# Mutating a nanobody against ketopantoate reductase

The target is the ketopantoate reductase PanE/ApbA C-terminal domain from the Terrabacteria group.

Target sequence: MLNVGVNQTCMVYGTTYGGVINEEEPHRTFISAMREVIAVANAEGIALSEKELNMYVSLIASLQPDLMPSMAQDRINKKPCEVDAFSGKLIELAERHGLHVPVNRFLNRQAKEIESEYI

Starting nanobody, numbered sequentially along the chain: QVQLVESGGGLVQAGGSLRLSCAASRRTSSLVAMAWFRQAPGKEREFVAKIIWVSGSTTYGDSVKGRFTISRDKGKNTVYLQMDSLKPEDTAVYYCAATPGYRDSNSEENFDYWGQGTQVTVSS

Computed backbone of the complex, before any changes:
Amino acid sequence: MLNVGVNQTCMVYGTTYGGVINEEEPHRTFISAMREVIAVANAEGIALSEKELNMYVSLIASLQPDLMPSMAQDRINKKPCEVDAFSGKLIELAERHGLHVPVNRFLNRQAKEIESEYI
Amino acid sequence: QVQLVESGGGLVQAGGSLRLSCAASRRTSSLVAMAWFRQAPGKEREFVAKIIWVSGSTTYGDSVKGRFTISRDKGKNTVYLQMDSLKPEDTAVYYCAATPGYRDSNSEENFDYWGQGTQVTVSS
Repeated sequence: MLNVGVNQTCMVYGTTYGGVINEEEPHRTFISAMREVIAVANAEGIALSEKELNMYVSLIASLQPDLMPSMAQDRINKKPCEVDAFSGKLIELAERHGLHVPVNRFLNRQAKEIESEYI
Repeated sequence: QVQLVESGGGLVQAGGSLRLSCAASRRTSSLVAMAWFRQAPGKEREFVAKIIWVSGSTTYGDSVKGRFTISRDKGKNTVYLQMDSLKPEDTAVYYCAATPGYRDSNSEENFDYWGQGTQVTVSS
């Protein structure tokens, strides 16, 4: 599922499900990151499309707008998060297929910078 | 607790330039946006400029657009406000502000941390 895109975006921008849907920069970043995931998934032989993206966006929009995904909550609590478990793997898969994932790289880098202050 | 320290204020003639700096404490990577506000005597605090720390995206108040430039140096945890073509109307106390959460709105309520302010006086 595409949950990690919303988690990373909310973590990096310090925002909520409502923010990722309604605030300009987090929303744009979230959508772009999801489209990169779709491209990589298709290269891996997984059939994802704009239909699945639109369904997922509608689901997120239906959640309580003040709720935070686990990675955004981890930022507030200054806990290590799952950055390498998903976005690191996505970046690795993209490279194997010659695909560019600049938004996922940006989110990965920023999340790691935030984590580095947990020391 | 984030601490913001402004510097660079002073007296300058109309048409001149001034550069403000705002240094943030060493634990600033969790901040999402930093901004400048100003308050002239007898007026409400006014949004001047904002920079999104992670992306570098900038936003400006209408009265300063084209004359002021906000920038950041992530290595020094510092934001700058370059003020060019200064006018007497720019005379105010300038405040640095910061927030750990993104908002499109530039309302002062969206900013959690504030500096003490630095005076800028533009003489005619």

All structures and effects on binding described here are computed predictions, not measurements.

## 1. S29W and L31I

What happens when the nanobody's CDR1 takes S29W and L31I?

The candidate is a better predicted binder, and both mutations carry forward. Ser29 hydrogen-bonds to target Glu117 through both side chain and backbone. Trp29 keeps the backbone bond, adds another to target Arg75, and lies against target Lys78, Glu117 and Tyr118. Position 31 only grazes Arg75 before and after. Nearby, binder Thr28 gains a hydrogen bond to Glu117, while binder Ser30 loses its backbone bond to Arg75. The broader packing may help, but this pair does not isolate either mutation.

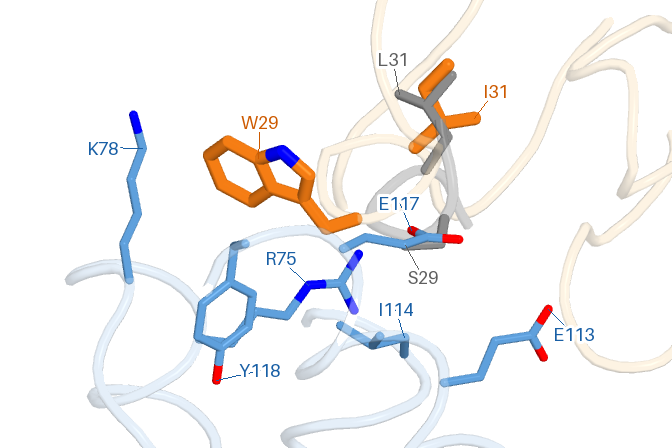
S29W and L31I, with old side chains in gray, new ones in orange, and target residues including Arg75, Lys78, Glu117 and Tyr118 in blue. Only one of the repeated predictions is pictured each time, with dashes for its possible hydrogen bonds; only those that persist from model to model count as bonds in the text.

## 2. P100G and G101R

How does the design respond to P100G and G101R in CDR3?

The predicted effect is positive, making this the best design so far. Binder Pro100 and Gly101 only skim the target around Tyr13 and Gly14. Gly100 remains peripheral, but Arg101 forms a salt bridge with target Asp66, and binder Tyr102 gains a backbone hydrogen bond with target Gly14. Arginine's long, positive side chain plausibly suits the acidic loop residue, and glycine may let CDR3 adjust, though their shares are unknown.

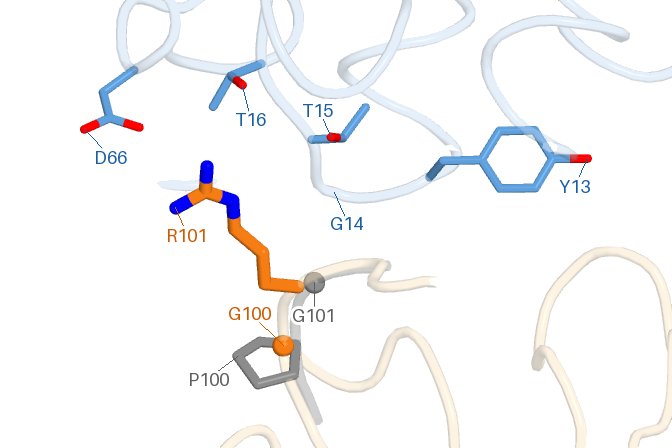
P100G and G101R beside target Tyr13, Gly14 and Asp66.

## 3. V54E and Y102F

What comes of pairing V54E in CDR2 with Y102F in CDR3?

This is a far poorer predicted binder, and it is set aside. It cannot be placed reliably on the target, so only the old contacts offer clues. Binder Val54 nestles among target Val12, Tyr13, Phe106 and Gln110, a largely hydrophobic patch where a charge is probably costly. Binder Tyr102, which rests on target Tyr13, Glu23, Glu25 and Pro26, loses its hydroxyl, and that could also contribute.

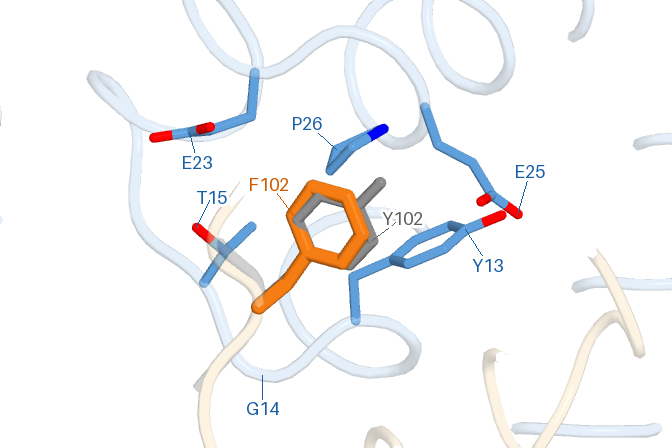
Y102F with target Tyr13, Glu23, Glu25 and Pro26.

## 4. T99G

What does T99G alone do in CDR3?

Its predicted effect is strongly negative, so Thr99 stays. The threonine has no consistent contact with the target, yet the glycine candidate has no dependable binding pose. Contacts do not explain this; perhaps threonine supports a loop shape that flexible glycine cannot hold.

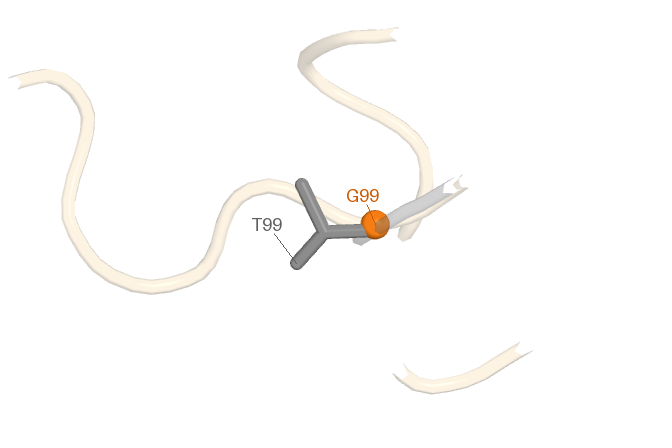
T99G laid onto the earlier design's pose, with no target residue near enough to draw.

## 5. S57G and Y102P

How do S57G in CDR2 and Y102P in CDR3 fare together?

They give a much poorer predicted binder with an uncertain pose, and neither is kept. Glycine removes the hydroxyl with which binder Ser57 bonds to target Glu25. Proline removes the aromatic ring of Tyr102 and constrains a backbone that bonds to target Gly14. Either change could account for the decline.

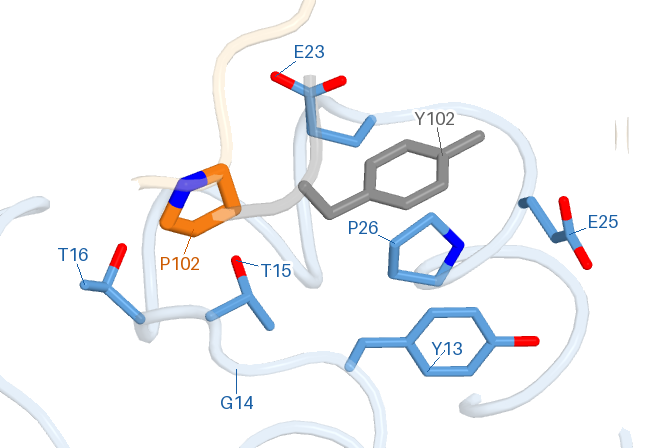
Y102P near target Tyr13, Gly14, Glu23, Glu25 and Pro26.

## 6. I52Y and Y102R

What if CDR2 takes I52Y while CDR3 takes Y102R?

The predicted effect is sharply negative, and the pair is dropped. In the best design so far, binder Ile52 and Tyr102 both lean on target Tyr13; the candidate yields no trustworthy pose. Arginine might seem suited to target Glu23 and Glu25, but it may replace the ring's packing poorly, and a tyrosine at 52 may crowd the site.

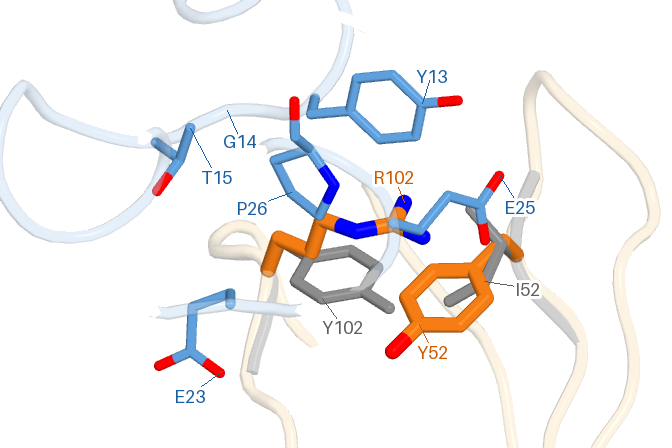
I52Y and Y102R laid onto the earlier design's pose, by target Tyr13, Glu23, Glu25 and Pro26.

## 7. W29S

What follows when W29S returns this CDR1 position to serine?

The predicted effect is about neutral, and the best design so far retains Trp29. Ser29 gives up packing against target Lys78 and Tyr118 but still touches target Glu117, and its backbone bonds to target Arg75 and Glu117. The large ring therefore seems dispensable in this background, a caution against crediting it with the first candidate's gain.

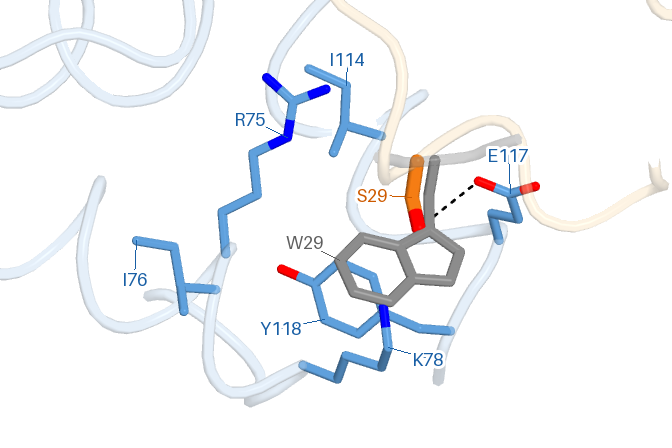
W29S with target Arg75, Lys78, Glu117 and Tyr118.

## 8. Y102K and D104H

How does CDR3 respond to Y102K with D104H?

A far poorer predicted binder results, with no reliable placement, and it is discarded. Binder Asp104 sits close to the like charges of target Glu23 and Glu24, so removing its charge looks attractive. However, it also packs against and hydrogen-bonds with both. Disturbing that fit, or trading the Tyr102 ring for a flexible lysine, may outweigh any relief from repulsion.

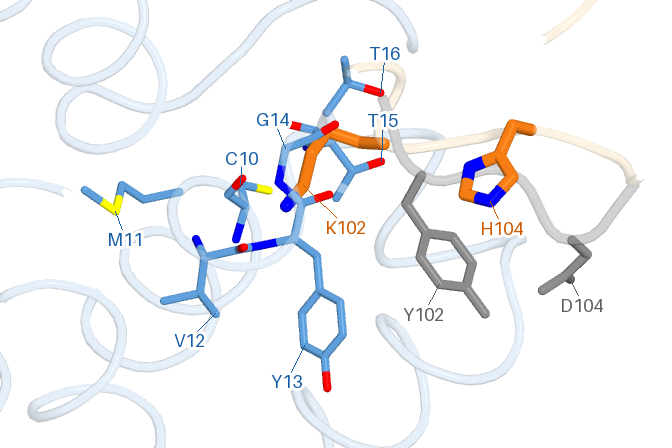
Y102K and D104H laid onto the earlier design's pose, with target residues Cys10 through Thr16.

## 9. S30L

What does S30L do in CDR1?

It makes a better predicted binder and joins the best design so far. Ser30 only brushes target Arg75, whereas Leu30 lightly touches target Ile76 too, and binder Val32 gains packing against target Gly14. The direct contacts are thin, so leucine may act partly by settling the loop against the target.

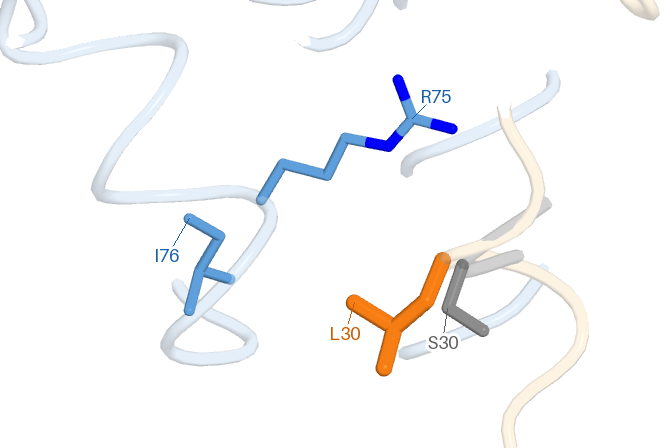
S30L beside target Arg75 and Ile76.

## 10. I31R and V32G

Where do I31R and V32G, both in CDR1, take the design?

The predicted effect is strongly negative, and neither carries forward. Binder Ile31 makes a backbone hydrogen bond to target Arg75, and Val32 sits against target Tyr13 and Gly14. Their replacements merely graze Arg75, and binder Trp29 loses its packing with target Tyr118. New contacts from binder Arg27 and Tyr102 do not compensate. Lost hydrophobic packing and a positive charge near Arg75 are both plausible causes.

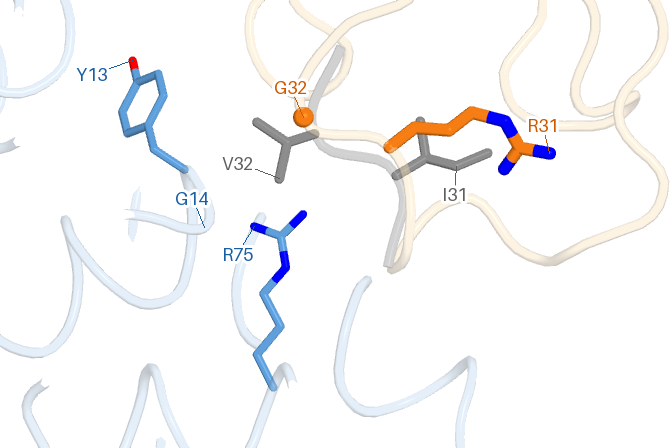
I31R and V32G with target Tyr13, Gly14 and Arg75.

## 11. L30F and V32L

What happens when L30F and V32L enlarge two CDR1 side chains?

The candidate is a much poorer predicted binder and is not kept. Its pose is too uncertain to show new contacts. Binder Val32 fits against target Tyr13 and Gly14, where leucine may be too long, while phenylalanine at 30 may sit badly beside target Arg75 and Ile76. Staying hydrophobic is apparently not enough.

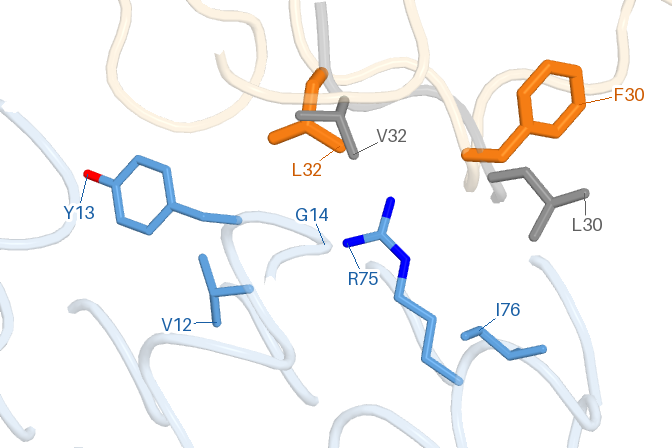
L30F and V32L near target Tyr13, Gly14, Arg75 and Ile76.

## 12. L30H

How does L30H in CDR1 compare with the best design so far?

The predicted effect is negative, so Leu30 remains. His30 still skims target Arg75 but no longer reaches Ile76. Binder Val32 loses its packing with target Gly14, and Trp29 its backbone bond to target Glu117. As with serine, a polar residue here seems to seat the loop less well than leucine.

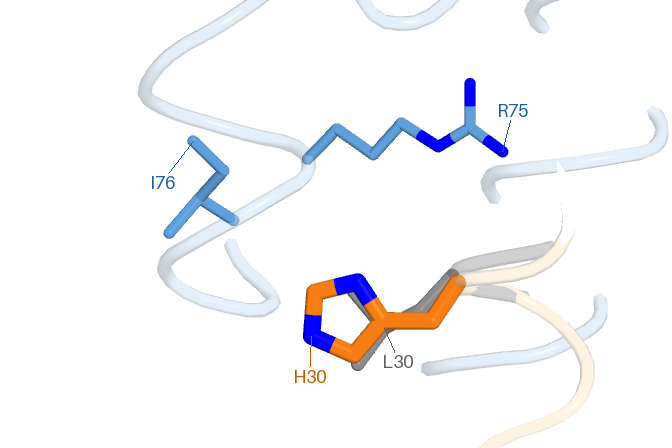
L30H beside target Arg75 and Ile76.

## 13. Y102F and D104S

What do Y102F and D104S do together in CDR3?

They make a poorer predicted binder and are left behind. Phe102 keeps most of tyrosine's contacts but stops packing against target Glu25. Ser104 hydrogen-bonds to target Glu23 and avoids charge repulsion, yet gives up aspartate's packing and its bond to the target Glu24 backbone. Binder Val54 also slips from target Phe106. These losses appear to outweigh the electrostatic benefit.

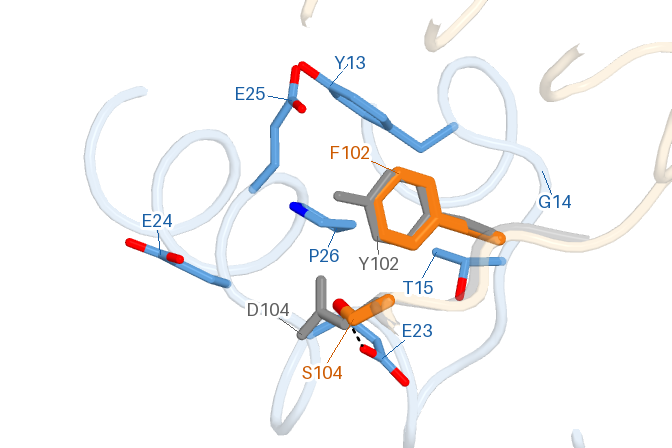
Y102F and D104S with target Tyr13, Glu23, Glu24, Glu25 and Pro26.

## 14. Y102L

What does Y102L do as the only mutation?

Its predicted effect is negative, and Tyr102 stays in CDR3. Tyrosine spans target Tyr13, Glu23, Glu25 and Pro26 and bonds to the Gly14 backbone; leucine keeps only the packing with Pro26. New packing between binder Ile52 and target Glu25 does not make up for this. The isolated change suggests that the broad tyrosine side chain offers more than hydrophobicity.

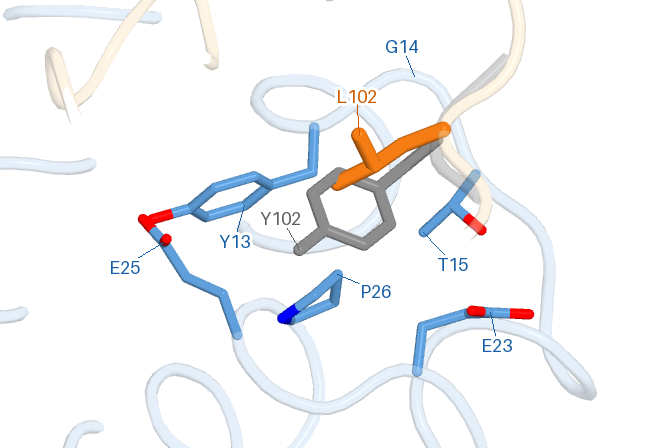
Y102L among target Tyr13, Gly14, Glu23, Glu25 and Pro26.

## 15. V54Y and Y102F

How does V54Y in CDR2 combine with Y102F in CDR3?

The result is a far poorer predicted binder, which is set aside. Tyr54 keeps contact with target Val12 and Gln110 and reaches Ile114, but loses Tyr13 and Phe106. Phe102 leaves target Glu23, and its backbone bond shifts from Gly14 to Tyr13. Binder Trp29, Val32 and Ile52 lose contacts too. A bulky ring at 54 may push the interface out of register, though Y102F could share responsibility.

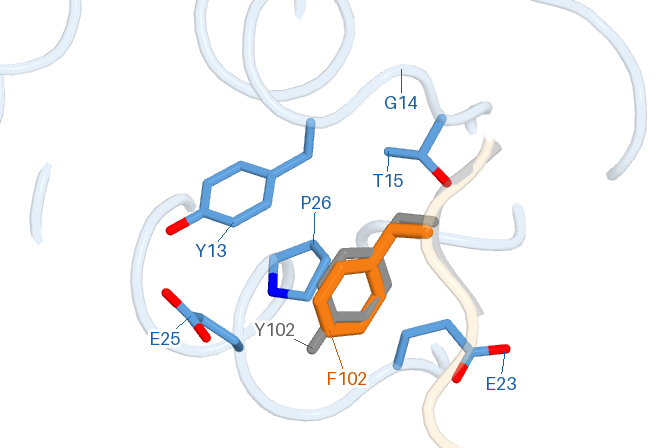
Y102F beside target Tyr13, Gly14, Glu23, Glu25 and Pro26.

## 16. I52T and S55G

What is the effect of I52T and S55G in CDR2?

The predicted effect is strongly negative, and neither is adopted. Thr52 loses isoleucine's packing with target Tyr13. Gly55 loses serine's hydrogen bond to target Glu25 and only brushes Phe106 and Gln110. Binder Trp29 exchanges hydrogen bonds, Leu30 and Tyr102 gain contacts, and Val32 and Val54 shed some packing. The smaller side chains probably weaken CDR2's hold, in unknown proportions.

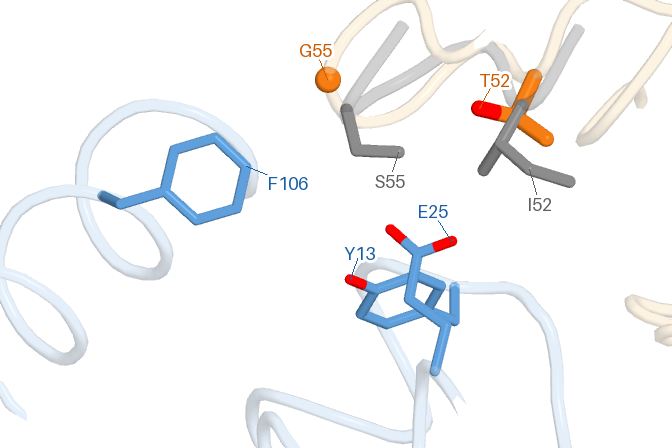
I52T and S55G with target Tyr13, Glu25 and Phe106.

## What the predictions favor

The overall best design carries S29W, S30L, L31I, P100G and G101R. It is a far better predicted binder than the start, with a confidently modelled interface.

Final sequence: QVQLVESGGGLVQAGGSLRLSCAASRRTWLIVAMAWFRQAPGKEREFVAKIIWVSGSTTYGDSVKGRFTISRDKGKNTVYLQMDSLKPEDTAVYYCAATGRYRDSNSEENFDYWGQGTQVTVSS

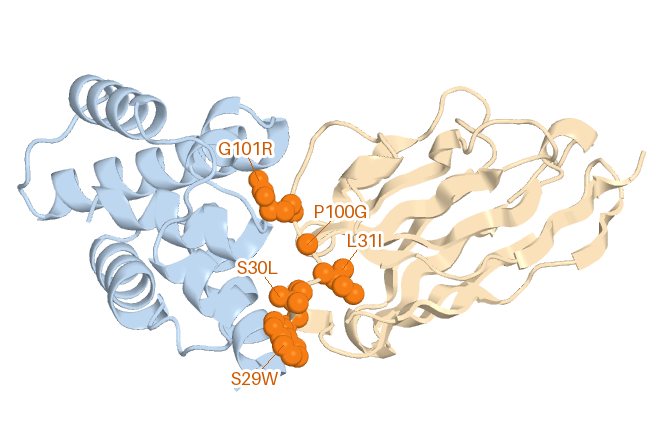
The final complex, with the target in pale blue, the binder in pale orange, and side chains that differ from the start as orange spheres.

The predictions favor a binder that surrounds target Tyr13 with modestly sized hydrophobic side chains, Val32, Ile52 and Val54, and with Tyr102 reaching across to target Glu23, Glu25 and Pro26. Around this core, the favored design offers hydroxyls at 55 and 57 to target Glu25, Arg101 to target Asp66, framework Lys74 to target Glu113, and Asp104 to target Glu23 and Glu24 despite their shared charge. In CDR1, leucine is preferred over serine or histidine at 30, while 29 bonds through its backbone and accepts tryptophan or serine.

The predictions disfavor glycine at 99 and leucine at 102. On the less direct evidence of paired mutations, they also disfavor other replacements tried for Tyr102, charge or bulk at 54, resizing 32 or 52, and removing the CDR2 hydroxyls.